The target is a DUF4258 domain-containing protein from the Parcubacteria group.

Target sequence: MTIVFTKHARAKFAVLRRHGIRVTEEMVIRAVERPEAVDHARAPLRIAQTTLDAAHVLRVIYRTAGRRRIIITFYPGRITQYGNRTTA

Starting nanobody, numbered sequentially rather than by an antibody scheme: QVQLQESGGGLVQAGGSLRLSCAASGSIGSLGLDGWYRQAPGKQREFVAISDGGEKDYAGSVKGRFTISRDNAKNTVYLQMNSLEPEDTAVYYCNVIVGYDEYWGQGTQVTVSA

A model of the two together, with the target as the first chain:
């Protein structure tokens, strides 16, 4: 499986950083490859989730196209909203 | 706290158009992620459209017919639906992520008659 970023997804790192939210490309790739949870409720899109810090998770929206996982966007979320999901 | 109110649903003949609106009670900001999802009776909710301000993505079944957009001055997200088909019949839900918080509307019914 190859992970591919859209041009806009790559630009989102700087947008989040300007708002004090540090997300690196490595964190996004790791979230998709080794997620703590996957939300499937928005099929065929998948949302991979990993812990970001003590109060927040990283959520990565992607789709699968053949052997590729295409990162559409990513955003932080509150553990109080998402942190108890074991499956989606 | 942001509340989302959907409108613009209804009954339309195949080939017709509708525009759904999703008005937010407060600012939906520059970090927003907008989405539209739909659920037909007896089916799982499915993805229709998302946008994060520049990049838009659509379900294959609606691509070319539906357009997601936003008016920041009105704090409103839209779904323009053209060339409607009976298979588009569903309850349509607006979804907005603002900062760290995710919000959902209550849904609006779209019914497309043959």

All structures and binding changes here are predictions, not measurements.

The L33I+Y100E variant shows essentially unchanged predicted binding. In CDR1, I33 meets target T73 and Y75 just as leucine does. In CDR3, E100 gives up the tyrosine's contacts with target I21 and P76 but gains a salt bridge to R78 and a hydrogen bond to H56, perhaps an even trade. The starting design stays.

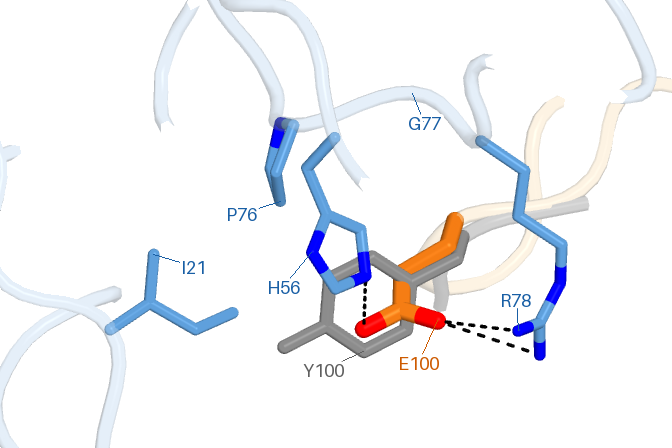
Y100E near target I21, H56, P76 and R78, with the old side chain gray, the new one orange and the target's residues blue. In every panel, a dashed line is a polar contact in that particular model; the discussion ignores those that don't recur across predictions.

Introducing D57E+Y100G into the binder increases its predicted affinity. The longer E57 in CDR2 keeps the salt bridge to target R63 and the contact with I72. G100 sheds the ring's contacts and forms a backbone hydrogen bond with target R78 instead. Either mutation could be responsible, and both carry forward into the best design so far.

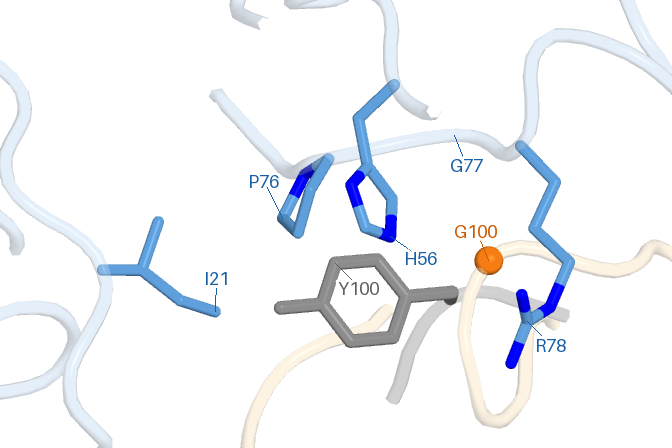
Y100G beside target I21, H56, P76 and R78.

Binding is modelled for S30Y+G100T, which weakens it. Y30 rests against target H19, which serine only grazes, and T100 reaches target H56, P76 and G77. However, binder positions 99 and 100 both lose their backbone hydrogen bonds to target R78, which may outweigh the added contact.

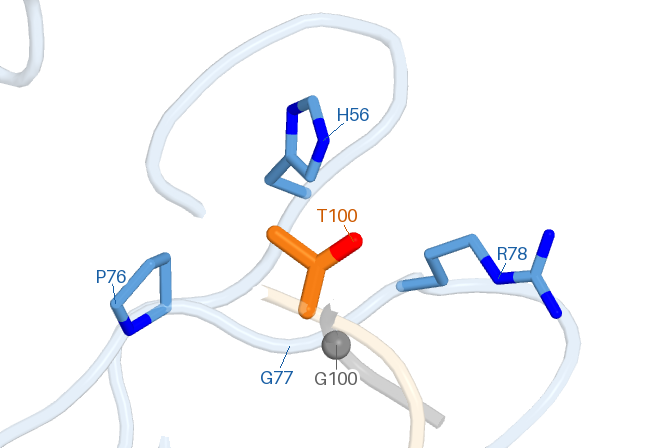
G100T with target H56, P76, G77 and R78.

The I50F+D52N variant shows much poorer predicted binding, and the complex cannot be placed reliably. In the best design so far, binder I50 sits against target L45 and I61, while D52 hydrogen-bonds to target H8 and T73 and pairs with K12. Extra bulk, lost charge or both could disrupt this part of CDR2.

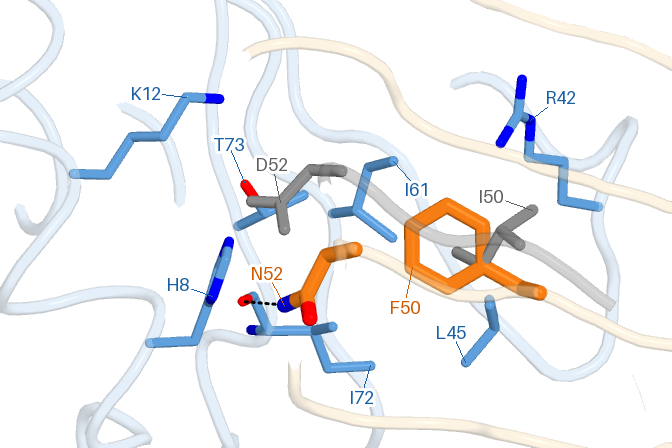
D52N and I50F among target H8, K12, L45, I61 and T73.

Introducing E55L+G100D sharply decreases predicted affinity. L55 touches target H8 and I72 as glutamate does, and D100 adds a salt bridge to target R78 and a hydrogen bond to H56. A few contacts shift elsewhere, but nothing clearly explains so large a drop.

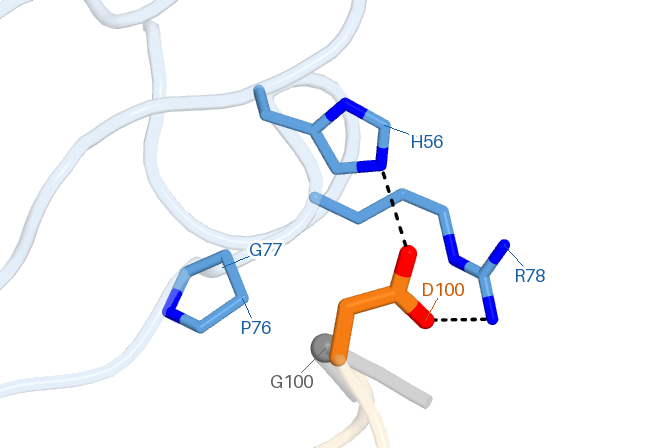
G100D next to target H56, G77 and R78.

For S30Y+E55Y+G100T, the prediction is weaker binding. T100 hydrogen-bonds to target R78 this time, but Y30 finds no stable partner and Y55 keeps target H8 while losing I72. Framework Y37 also loses its hydrogen bond to target R42. Adding E55Y thus fails to rescue the earlier pair.

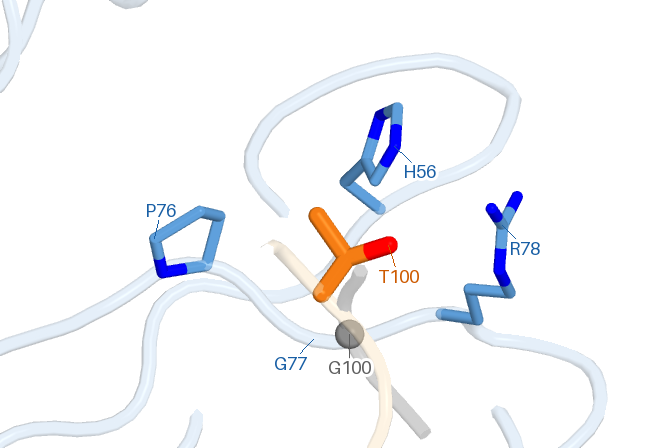
G100T alongside target H56, P76, G77 and R78.

The S30T+E57F variant shows poorer predicted binding. T30, like serine, only brushes target H19. F57 lies against target L45 and R63 but cannot form glutamate's salt bridge with that arginine, the likelier source of the loss.

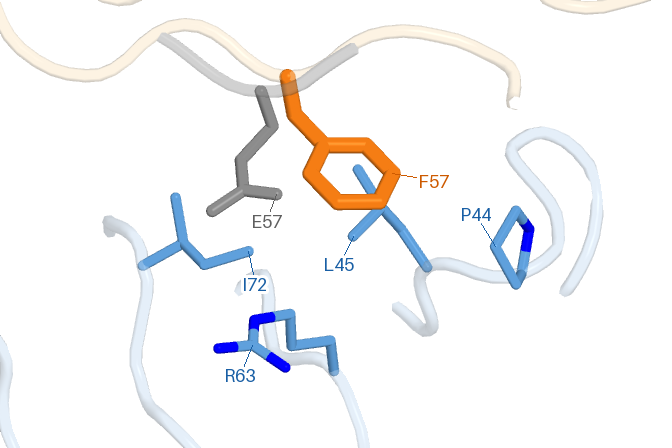
E57F near target L45, R63 and I72.

Introducing G99S+G100H greatly lowers predicted affinity. H100 keeps the backbone bond to target R78 and adds contact with H56 and P76, while S99 loses glycine's hydrogen bond to R78 and only skims P76. Replacing both glycines might strain CDR3, though later variants show that neither is indispensable.

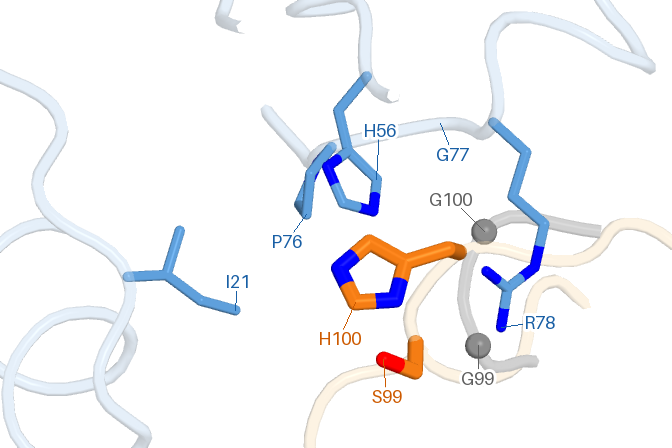
G100H and G99S by target H56, P76 and R78.

Binding is modelled for I50N+I97V+E102W, which hurts it badly and leaves no trustworthy arrangement of the complex. The mutations put a polar group where binder I50 meets target L45 and I61, shorten the side chain facing target Y75, and remove the acid that links target R42 and Y82. Any of these could be costly.

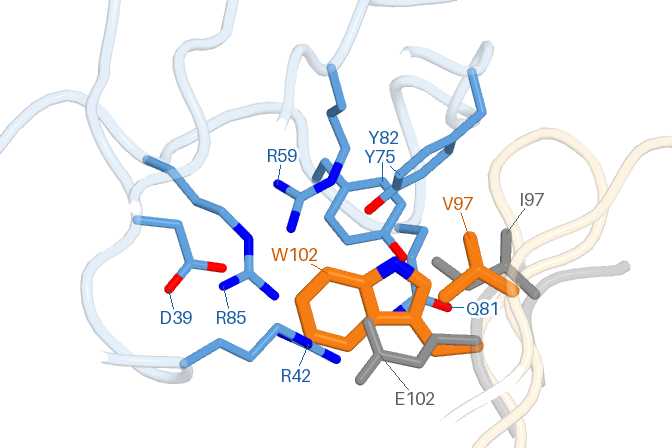
E102W and I97V, laid onto the earlier design's pose, near target R42, Y75, Q81 and Y82.

The G32N+E102T variant shows far poorer predicted binding, again with an uncertain placement. Binder G32 lies just within reach of target K12 and Y75, so asparagine might crowd them. T102 is short and neutral, and cannot reproduce glutamate's salt bridge to target R42.

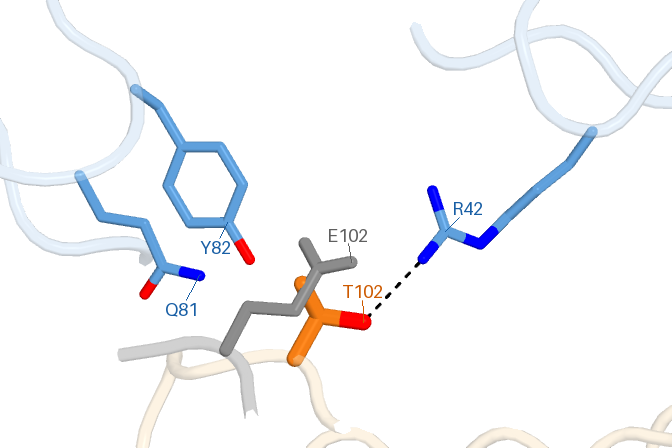
E102T with target R42, Q81 and Y82.

Introducing S30Y+L33I+G100T increases predicted affinity. Y30 contacts target H19, and T100 touches target H56 and P76 while hydrogen-bonding to R78. I33 sits against target T73 and Y75, where leucine meets I61 and Y75. Since S30Y+G100T alone is predicted to weaken binding, L33I makes the difference in this background, although it brings no gain alongside Y100E. All three mutations enter the best design so far.

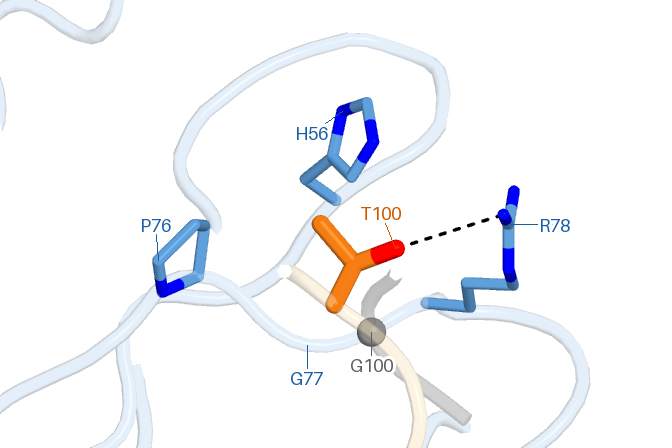
G100T facing target H56, P76 and R78.

For Y30F+I33D, modelled binding falls steeply. F30 no longer holds target H19. D33 hydrogen-bonds to target H8 and T73 but leaves Y75, and binder D52 loses its salt bridge to target K12. A charge probably suits this spot less well than a hydrophobic side chain.

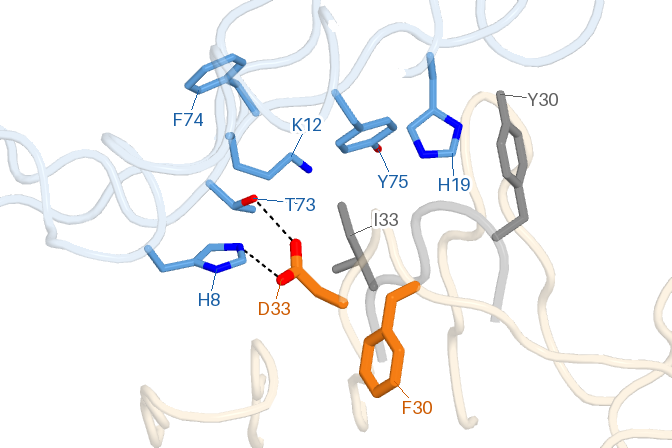
I33D and Y30F near target H8, K12, H19, T73 and Y75.

The Y30L+D52N+D101Y variant shows much poorer predicted binding. L30 has no lasting contact, and N52 keeps target T73 but loses H8 and K12. Y101 swaps the salt bridge to target R78 for a hydrogen bond. Losing both ion pairs is a plausible cause, and fits the earlier variant containing D52N.

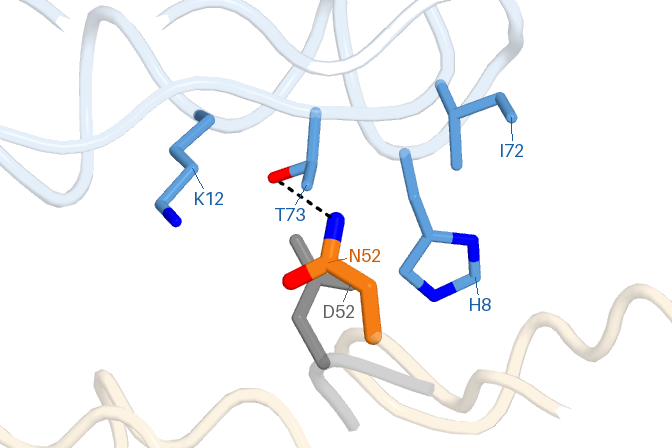
D52N beside target H8, K12 and T73.

Introducing E55Y+G99F raises predicted affinity. Y55 keeps the contact with target H8. Where glycine only skirts target Y75 and P76, F99 reaches H19 and I21, an area that Y100 touches in the starting design. Covering it with a hydrophobic ring is the more visible gain, though no variant isolates it. Both mutations join the best design so far.

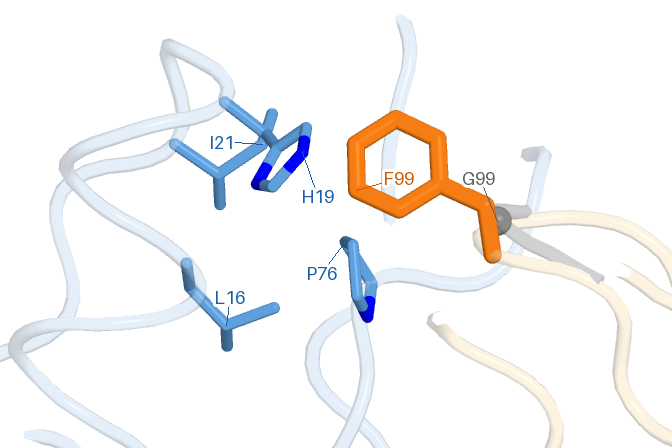
G99F with target L16, H19, I21 and P76.

Binding is modelled for Y55S+E102N, which weakens it greatly. S55 still touches target H8. N102 keeps a hydrogen bond to target Y82 but loses the R42 salt bridge and the backbone bond to Q81, and binder T100 loses its backbone bond to target R78. The acid at 102 appears to help anchor CDR3.

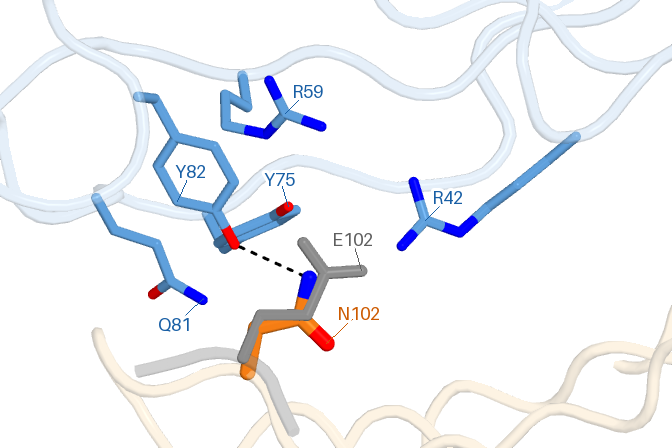
E102N near target R42, Q81 and Y82.

The I97F+F99W+D101E variant shows far poorer predicted binding. F97 still meets target Y75, W99 extends to target L16 and P76, and E101 retains the salt bridge to target R78. Binder I33 loses target T73. Crowding by three larger side chains is possible, but the contacts do not establish it.

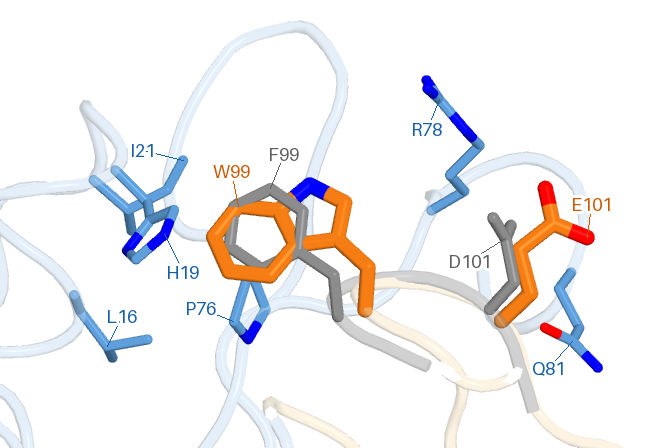
F99W and D101E among target L16, H19, I21, P76 and R78.

Introducing E57T+I97Y sharply reduces predicted affinity. T57 loses the salt bridge to target R63 and hardly reaches I72. Y97 gains hydrogen bonds to target R42 and Y75, but binder I33 and I50 lose target T73 and I61, respectively. The missing charge and the added bulk may both matter.

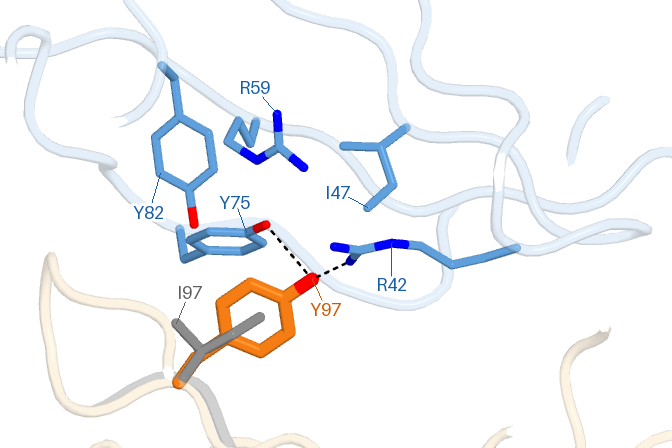
I97Y by target R42 and Y75.

For Y55T+E57Y, the prediction is weaker binding. T55 still contacts target H8, and Y57 lies across target L45, R63 and I72. As with phenylalanine here, broader contact does not seem to make up for the lost salt bridge.

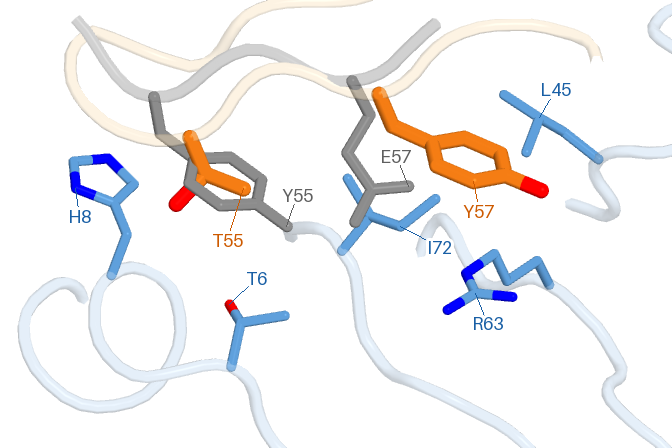
E57Y and Y55T near target H8, L45, R63 and I72.

The best design overall is the one that gains E55Y+G99F. It differs from the start by S30Y+L33I+E55Y+D57E+G99F+Y100T and is predicted to bind far better, with a confidently modelled interface.

Final sequence: QVQLQESGGGLVQAGGSLRLSCAASGSIGYLGIDGWYRQAPGKQREFVAISDGGYKEYAGSVKGRFTISRDNAKNTVYLQMNSLEPEDTAVYYCNVIVFTDEYWGQGTQVTVSA

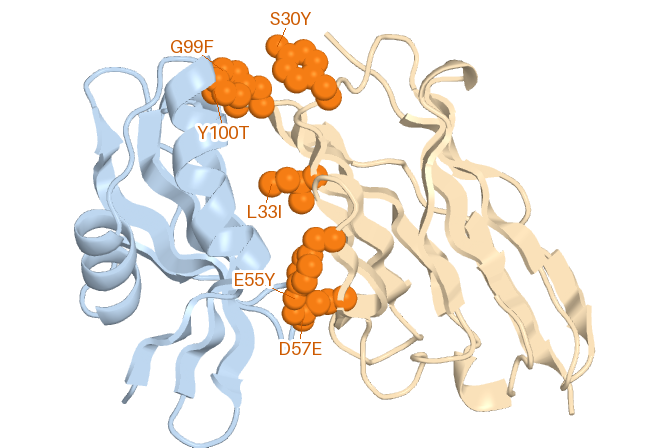
The final complex, with the target pale blue, the binder pale orange and the side chains that differ from the start as orange spheres.

The predictions favor a binder that meets this target's basic residues with acids: D52 for target K12 and H8, E57 for R63, D101 for R78, and E102 for R42 and Y82. Every variant that neutralizes one of these fares worse, though always with other mutations present.

Between the charges, they favor moderately sized hydrophobic side chains: I33 against target T73 and Y75, I50 against I61, I97 against Y75, and F99 over H19 and I21. Binder position 100 does best with glycine or threonine hydrogen-bonded to target R78, depending on the background. Framework Y37 and W104 flank target R42 and F47 meets A43 through L45, but none is varied, and the case for tyrosine at binder positions 30 and 55 is less clear.

The changes to avoid, by these predictions, are removing those acids, making binder positions 33 or 50 polar, and putting aromatic rings at 50 or 97. Extra contacts alone are a poor guide, since neither acid tried at 100 comes with a predicted gain despite its new salt bridge.